Interviewer: The target is a thioesterase domain-containing protein from Burkholderiaceae: MAEFPVPSPFIEHLGIRFVRAEHGESELALELAPSHLNTWQVMHGGLTMTLLDVALSLAGRSASPEASGLVTVEMKTTFMQPGHGTVRAFGRVLHRSTTMVYCEGEVRDAEDRLVAKAMGTFKYLRRLAVGREIHRQPGQPSD

The starting binder is an antibody Fv: VH: QITLKESGPTLVKPTQTLTLTCTFSGFSLSSSVIYVSWIRQPPGKALEWLALIRYSGGTYNNPSLKSRLTVTKDTSKNQVVLTMTNMDPVDTATYYCARKGAVGGFRYWGQGTLVTVSS VL: DIQMTQSPSSLSTSVGDRVTITCRASQGIKYEFAWYQQKPGKAPKLLIYEASKLKSGVASRFSGSGSGTDFTFTISSLQPEDVATYFCQQDVKLPYTFGQGTKLEIK

This is the structural model for those sequences.
Amino acid sequence: MAEFPVPSPFIEHLGIRFVRAEHGESELALELAPSHLNTWQVMHGGLTMTLLDVALSLAGRSASPEASGLVTVEMKTTFMQPGHGTVRAFGRVLHRSTTMVYCEGEVRDAEDRLVAKAMGTFKYLRRLAVGREIHRQPGQPSD
Amino acid sequence: QITLKESGPTLVKPTQTLTLTCTFSGFSLSSSVIYVSWIRQPPGKALEWLALIRYSGGTYNNPSLKSRLTVTKDTSKNQVVLTMTNMDPVDTATYYCARKGAVGGFRYWGQGTLVTVSS
Amino acid sequence: DIQMTQSPSSLSTSVGDRVTITCRASQGIKYEFAWYQQKPGKAPKLLIYEASKLKSGVASRFSGSGSGTDFTFTISSLQPEDVATYFCQQDVKLPYTFGQGTKLEIK
């Protein structure tokens, strides 16, 4: 079983599947169900943004094994084509510093059509972000 | 249209180094999802996956061939190069470059090039 | 490495017959599983991805099923143009691996 580093009820509820996250890259998969669709029977834009946020976050986390996690500072998403059927999301690190990481990503369908792209900025969290030690496994999504 | 094409020698002597080039169009290795793989098939036998190269230049070689494989890229020419050292007659095969589709499976293949290793 | 064992190694049957080919993986596989058709002198052609999903443009007589370690490929009604070798493949774990193949012939 492919596994997210930490369970997320929201992500599990959406049915998003973890594929890989390593070396500043990530991949997620989703089989679109009726509950994922908008009025026009295509992938809901909010779900697309959620999928991209997770993908970019995982890519950023995979580039810094010493970070305990990260949080989204901002993300811009451009929607280009309707999403149908099976989709995959991909994230990659563009640039990072000790405290910040800049990622981009995309969603594609089974025909390799480009559904959406995003660019985002994320901030690495320190080990004791809330006054308690946080232990995280590699590839843990932020938020 | 995504296309891939293998080029290089078709006859190599034992112990020599094989160099094959994959030239592709319709996509760029700068995309986060694009890996080009090398796959071979000895006559009448199963396909064997050899190696991949990522946009970052990172590679993964099949452990069964250890350090015999090197994969490099030239993004400006849309090329990926496979180098395989110390060729032996058992390495006689059709060599393919291939790319996975977004949802998995090798969706795009070159036509393949037969490399014969003999003296 | 994940070993892929196909059965049968060859199969001869009649046009219109139902064809079943099986593939067993040495480790459990969730979704990253594919079936290919290969005709002599040609590169493999992807037919089925994610174990059961038909690639666009592939005839509906082809289907795949299974999960875990046991996967099945079916041609519901064999046609003359289906004479080929068929391969299964896992793409969940590097190095990716293929089955040994099933040569399909018409009596």

Where do they meet?

Designer: On strands and loops where the target's F90 sits among charged residues, including R88, R92, E25 and D112. Binder residues carry H: or L: for heavy or light chain, target residues have no prefix, and numbering is sequential along each chain. All structures and binding changes here are computed, not measured in a lab.

Interviewer: Call the best design so far the reference. What does H:S32N+L:Y49T do?

Designer: It is less likely to bind, by the model. H:N32 only grazes R92, where serine rested, and framework residue L:T49 loses a faint touch on A110. Bonds to R88 and R17 also disappear elsewhere, which may matter more.

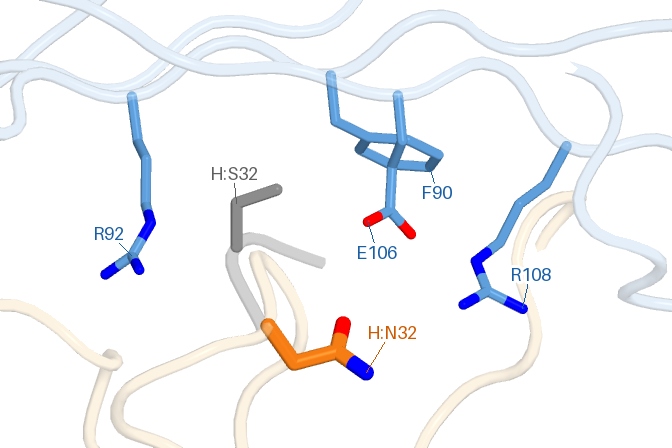
H:S32N beside R92 and E106, with the old side chain gray, the new orange and target residues blue. The close-ups each come from a single predicted structure, whose polar contacts are dashed; only those that persist from model to model count as bonds in the text.

Interviewer: And H:Y55Q+H:V103I?

Designer: Predicted binding becomes far less likely. Glutamine gives up tyrosine's packing against R92. The bulkier H:I103 touches more of the target but loses its backbone hydrogen bond to R88. Either edit could be responsible.

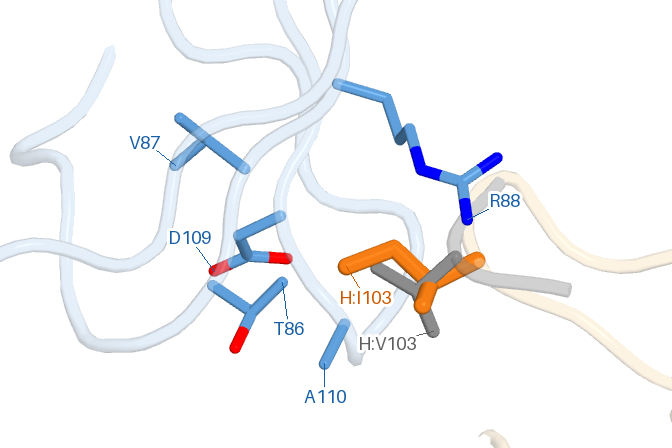
H:V103I near T86, R88 and A110.

Interviewer: What about H:R107K+L:K53N?

Designer: The model sees little change, so the start remains the reference. H:K107 keeps the hydrogen bond to A110's backbone and moves its salt bridge from E111 to D112. L:N53 gives up a salt bridge with E31.

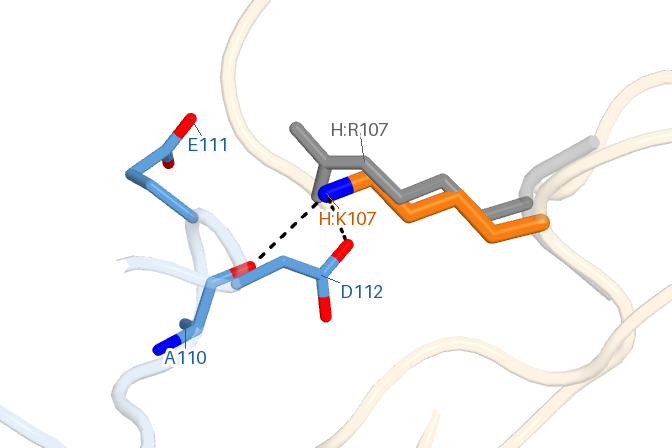
H:R107K beside A110, E111 and D112.

Interviewer: How does H:Y55F+L:V92Y fare?

Designer: It is more likely to bind, by the model, and becomes the reference. L:Y92 makes a backbone hydrogen bond with R20, where valine had no lasting contact, and nearby light-chain residues engage V19. H:F55 loses its hold on R92, so the gain may come from the light chain, though neither edit is isolated.

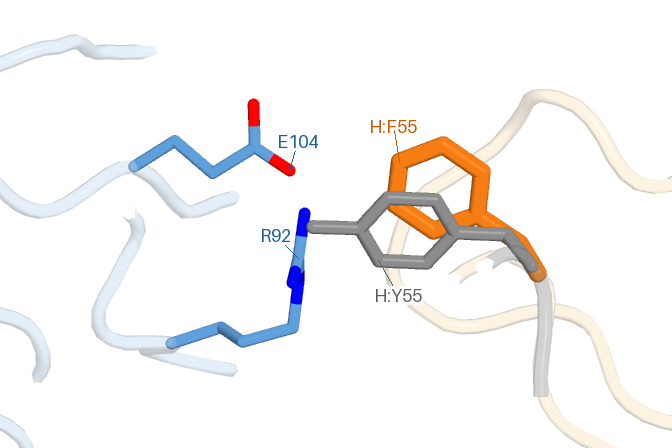
H:Y55F near R92 and E104, with the old binder laid onto the new pose.

Interviewer: What happens with H:K100R+H:V103T?

Designer: The model rates binding more likely, and both edits carry forward. In this third heavy-chain loop, H:R100 forms a salt bridge with E27 that lysine lacked, despite lying near the positive R20 and R88. Threonine, valine-sized but polar, keeps R88 and A110 and adds T86, plausibly suiting this partly polar patch.

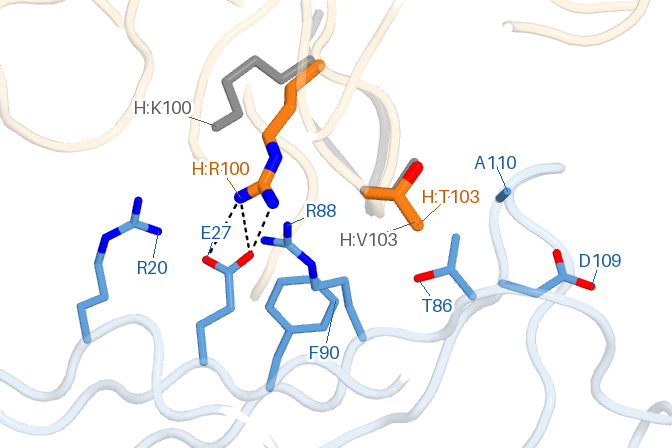
H:K100R+H:V103T among R20, E27, T86, R88 and A110.

Interviewer: And L:Y31D+L:E50F?

Designer: That design is predicted to be far less likely to bind. L:D31 gains a salt bridge with R17, but L:F50 merely lies against R17 and R88, where glutamate paired with both and hydrogen-bonded to T86. A ring probably cannot replace that negative charge.

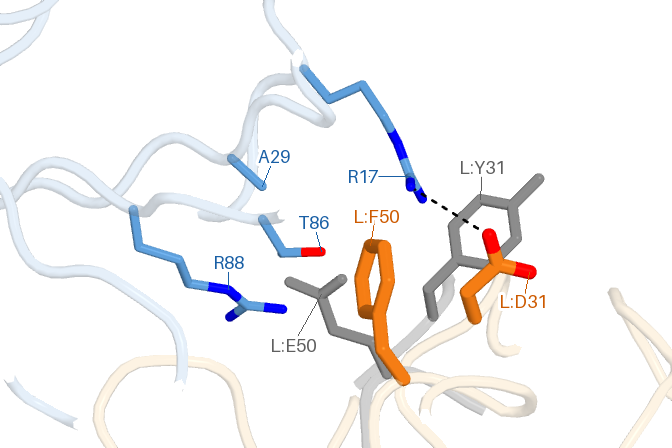
L:Y31D+L:E50F beside R17, T86 and R88.

Interviewer: What of H:V33P+H:F55Y+H:T103V+L:K30D?

Designer: Binding is less likely in the model. Proline keeps valine's contacts with F90 and E106, and the restored H:Y55 and H:V103 hydrogen-bond to R92 and R88. L:D30 trades hydrogen bonds to the F18 and V19 backbone for a salt bridge with R17. That trade may cost something, but the contacts give no clear explanation.

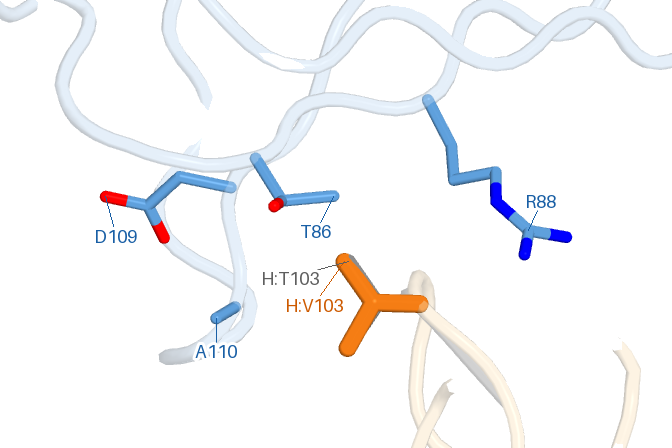
H:T103V near T86, R88 and A110.

Interviewer: How about H:S31T+H:S32V?

Designer: By the model, it is less likely to bind. H:T31 loses serine's hydrogen bond to E106, while H:V32 simply takes over the contact with R92, apparently adding nothing to compensate.

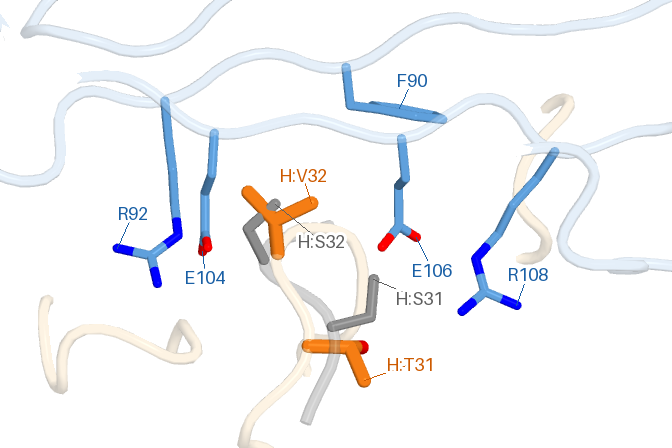
H:S31T+H:S32V beside R92, E106 and R108.

Interviewer: And H:S31T+H:S32I?

Designer: The predicted chance of binding is about level, and the reference stays. The same hydrogen bond goes, but H:I32 spreads across F90, R92 and E104 through E106. Only this residue differs from the previous design, which suggests that broader packing offsets the loss.

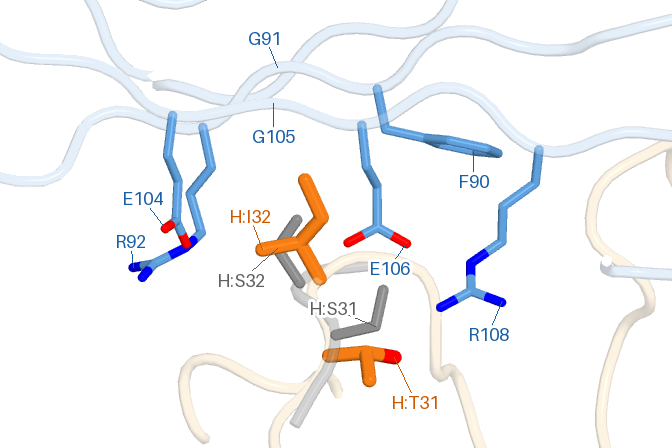
H:S31T+H:S32I near F90, R92, E104 and E106.

Interviewer: What does H:R107T+L:K30I do?

Designer: It makes binding less likely, by the model. Short, neutral H:T107 loses arginine's salt bridge with E111 and hydrogen bond to A110. L:I30 has no amine to offer the F18 and V19 backbone and rests on M1 instead. Both losses may contribute.

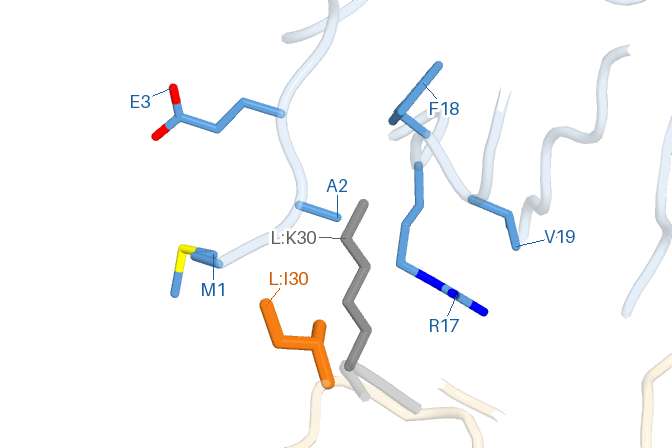
L:K30I beside M1, F18 and V19.

Interviewer: And H:S32V+H:V33G+H:G58Y+L:K53G?

Designer: This design is predicted to be more likely to bind and becomes the reference. The pose shifts. H:V32 now covers F90, G91, R92, E104 and E106, while H:G33 exchanges side-chain packing for a backbone hydrogen bond to R108. H:Y58 reaches H23, the unedited H:Y35 hydrogen-bonds to R20 and E27, and L:G53 lets go of E31. Earlier, H:V32 packed only against R92, so removing its neighbour's side chain may let the loop settle closer, though no edit can take sole credit.

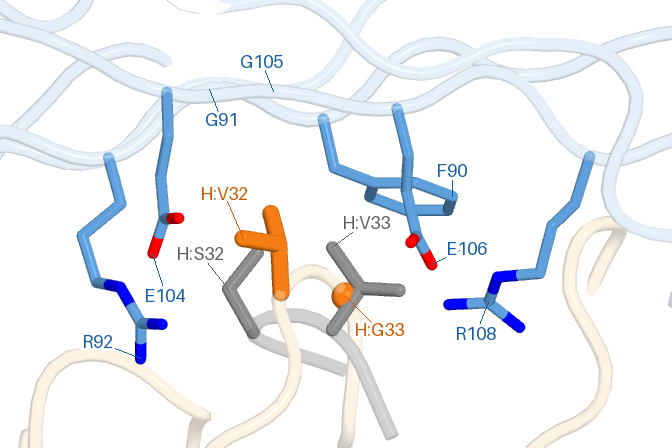
H:S32V+H:V33G among F90, R92, E106 and R108.

Interviewer: What about H:S31N+L:S56Y?

Designer: It is about as likely to bind in the model, so neither edit is kept. H:N31 skims R92 as serine did. L:Y56 retains the packing and backbone hydrogen bond with E111, a bond that needs no particular side chain.

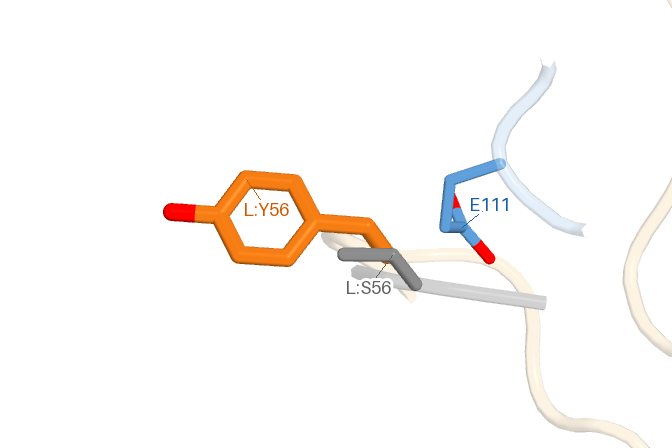
L:S56Y beside E111.

Interviewer: How does H:V32S+H:G33V+H:R54L+H:R100K fare?

Designer: The model finds it far less likely to bind. The reversions remove the broad packing at H:32, the backbone bond to R108 and the salt bridge with E27. Leucine at H:54 still touches E25 but cannot form arginine's salt bridges with E22 and E25. These losses probably add up.

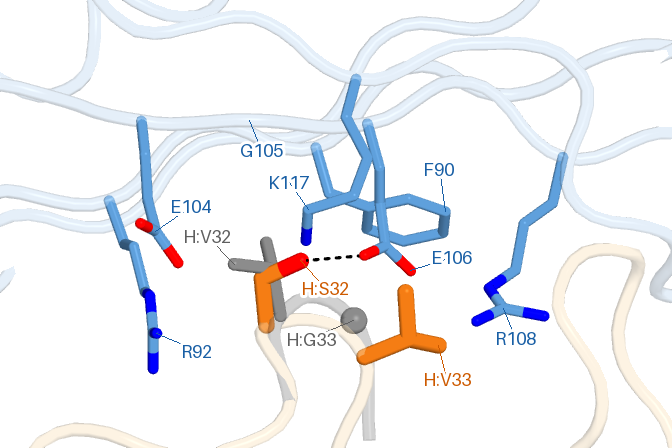
H:V32S+H:G33V near F90, R92, E106 and R108.

Interviewer: And H:S31T+H:V32I+H:Y35E+L:S52T?

Designer: Less likely to bind, the model says. H:I32 keeps most of the packing, H:T31 is barely in contact, and L:52 stays off the target. The likeliest cost is H:E35, which loses tyrosine's hydrogen bonds to R20 and E27 and its ring contacts with R20 and F90.

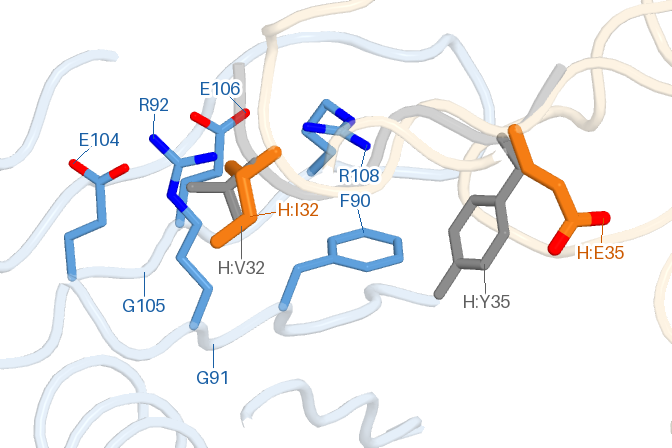
H:V32I+H:Y35E with F90, R92, E104 and R108.

Interviewer: Which design is best overall?

Designer: The one carrying H:S32V+H:V33G+H:Y55F+H:G58Y+H:K100R+H:V103T+L:K53G+L:V92Y. By the model, it is far more likely to bind than the start, and its interface is confidently predicted.

Its sequence is: VH: QITLKESGPTLVKPTQTLTLTCTFSGFSLSSVGIYVSWIRQPPGKALEWLALIRFSGYTYNNPSLKSRLTVTKDTSKNQVVLTMTNMDPVDTATYYCARRGATGGFRYWGQGTLVTVSS VL: DIQMTQSPSSLSTSVGDRVTITCRASQGIKYEFAWYQQKPGKAPKLLIYEASGLKSGVASRFSGSGSGTDFTFTISSLQPEDVATYFCQQDYKLPYTFGQGTKLEIK

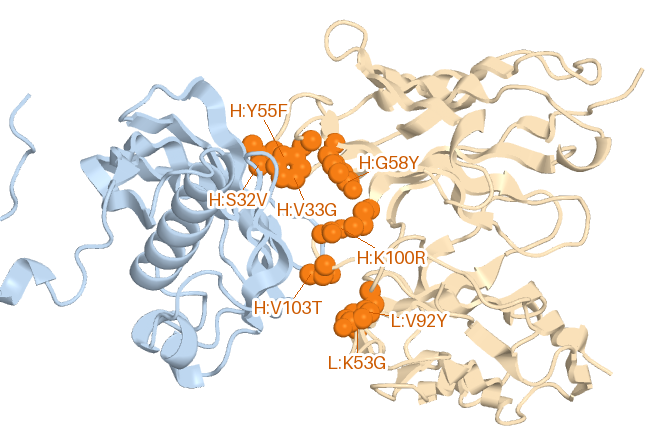
The final complex, with the target pale blue, the binder pale orange and side chains that differ from the start as orange spheres.

Interviewer: So what does this target want from a binder?

Designer: The predictions favor close packing around F90 and R92, surrounded by matched charges. At the centre, that means a branched hydrophobic residue at H:32, glycine at H:33, tyrosine at H:35 and an aromatic ring at H:55. Around it, arginines at H:54, H:99 and H:100 meet E22 and E25, D112, and E27, respectively. A long positive side chain at H:107 holds the acidic loop, threonine fits at H:103, and glutamate at L:50 pairs with R88.

Because the edits come in groups, these preferences are inferences. The predictions argue against removing the charge at L:50, H:54 or H:107, or replacing the rings at H:35 and H:55 with flexible polar side chains.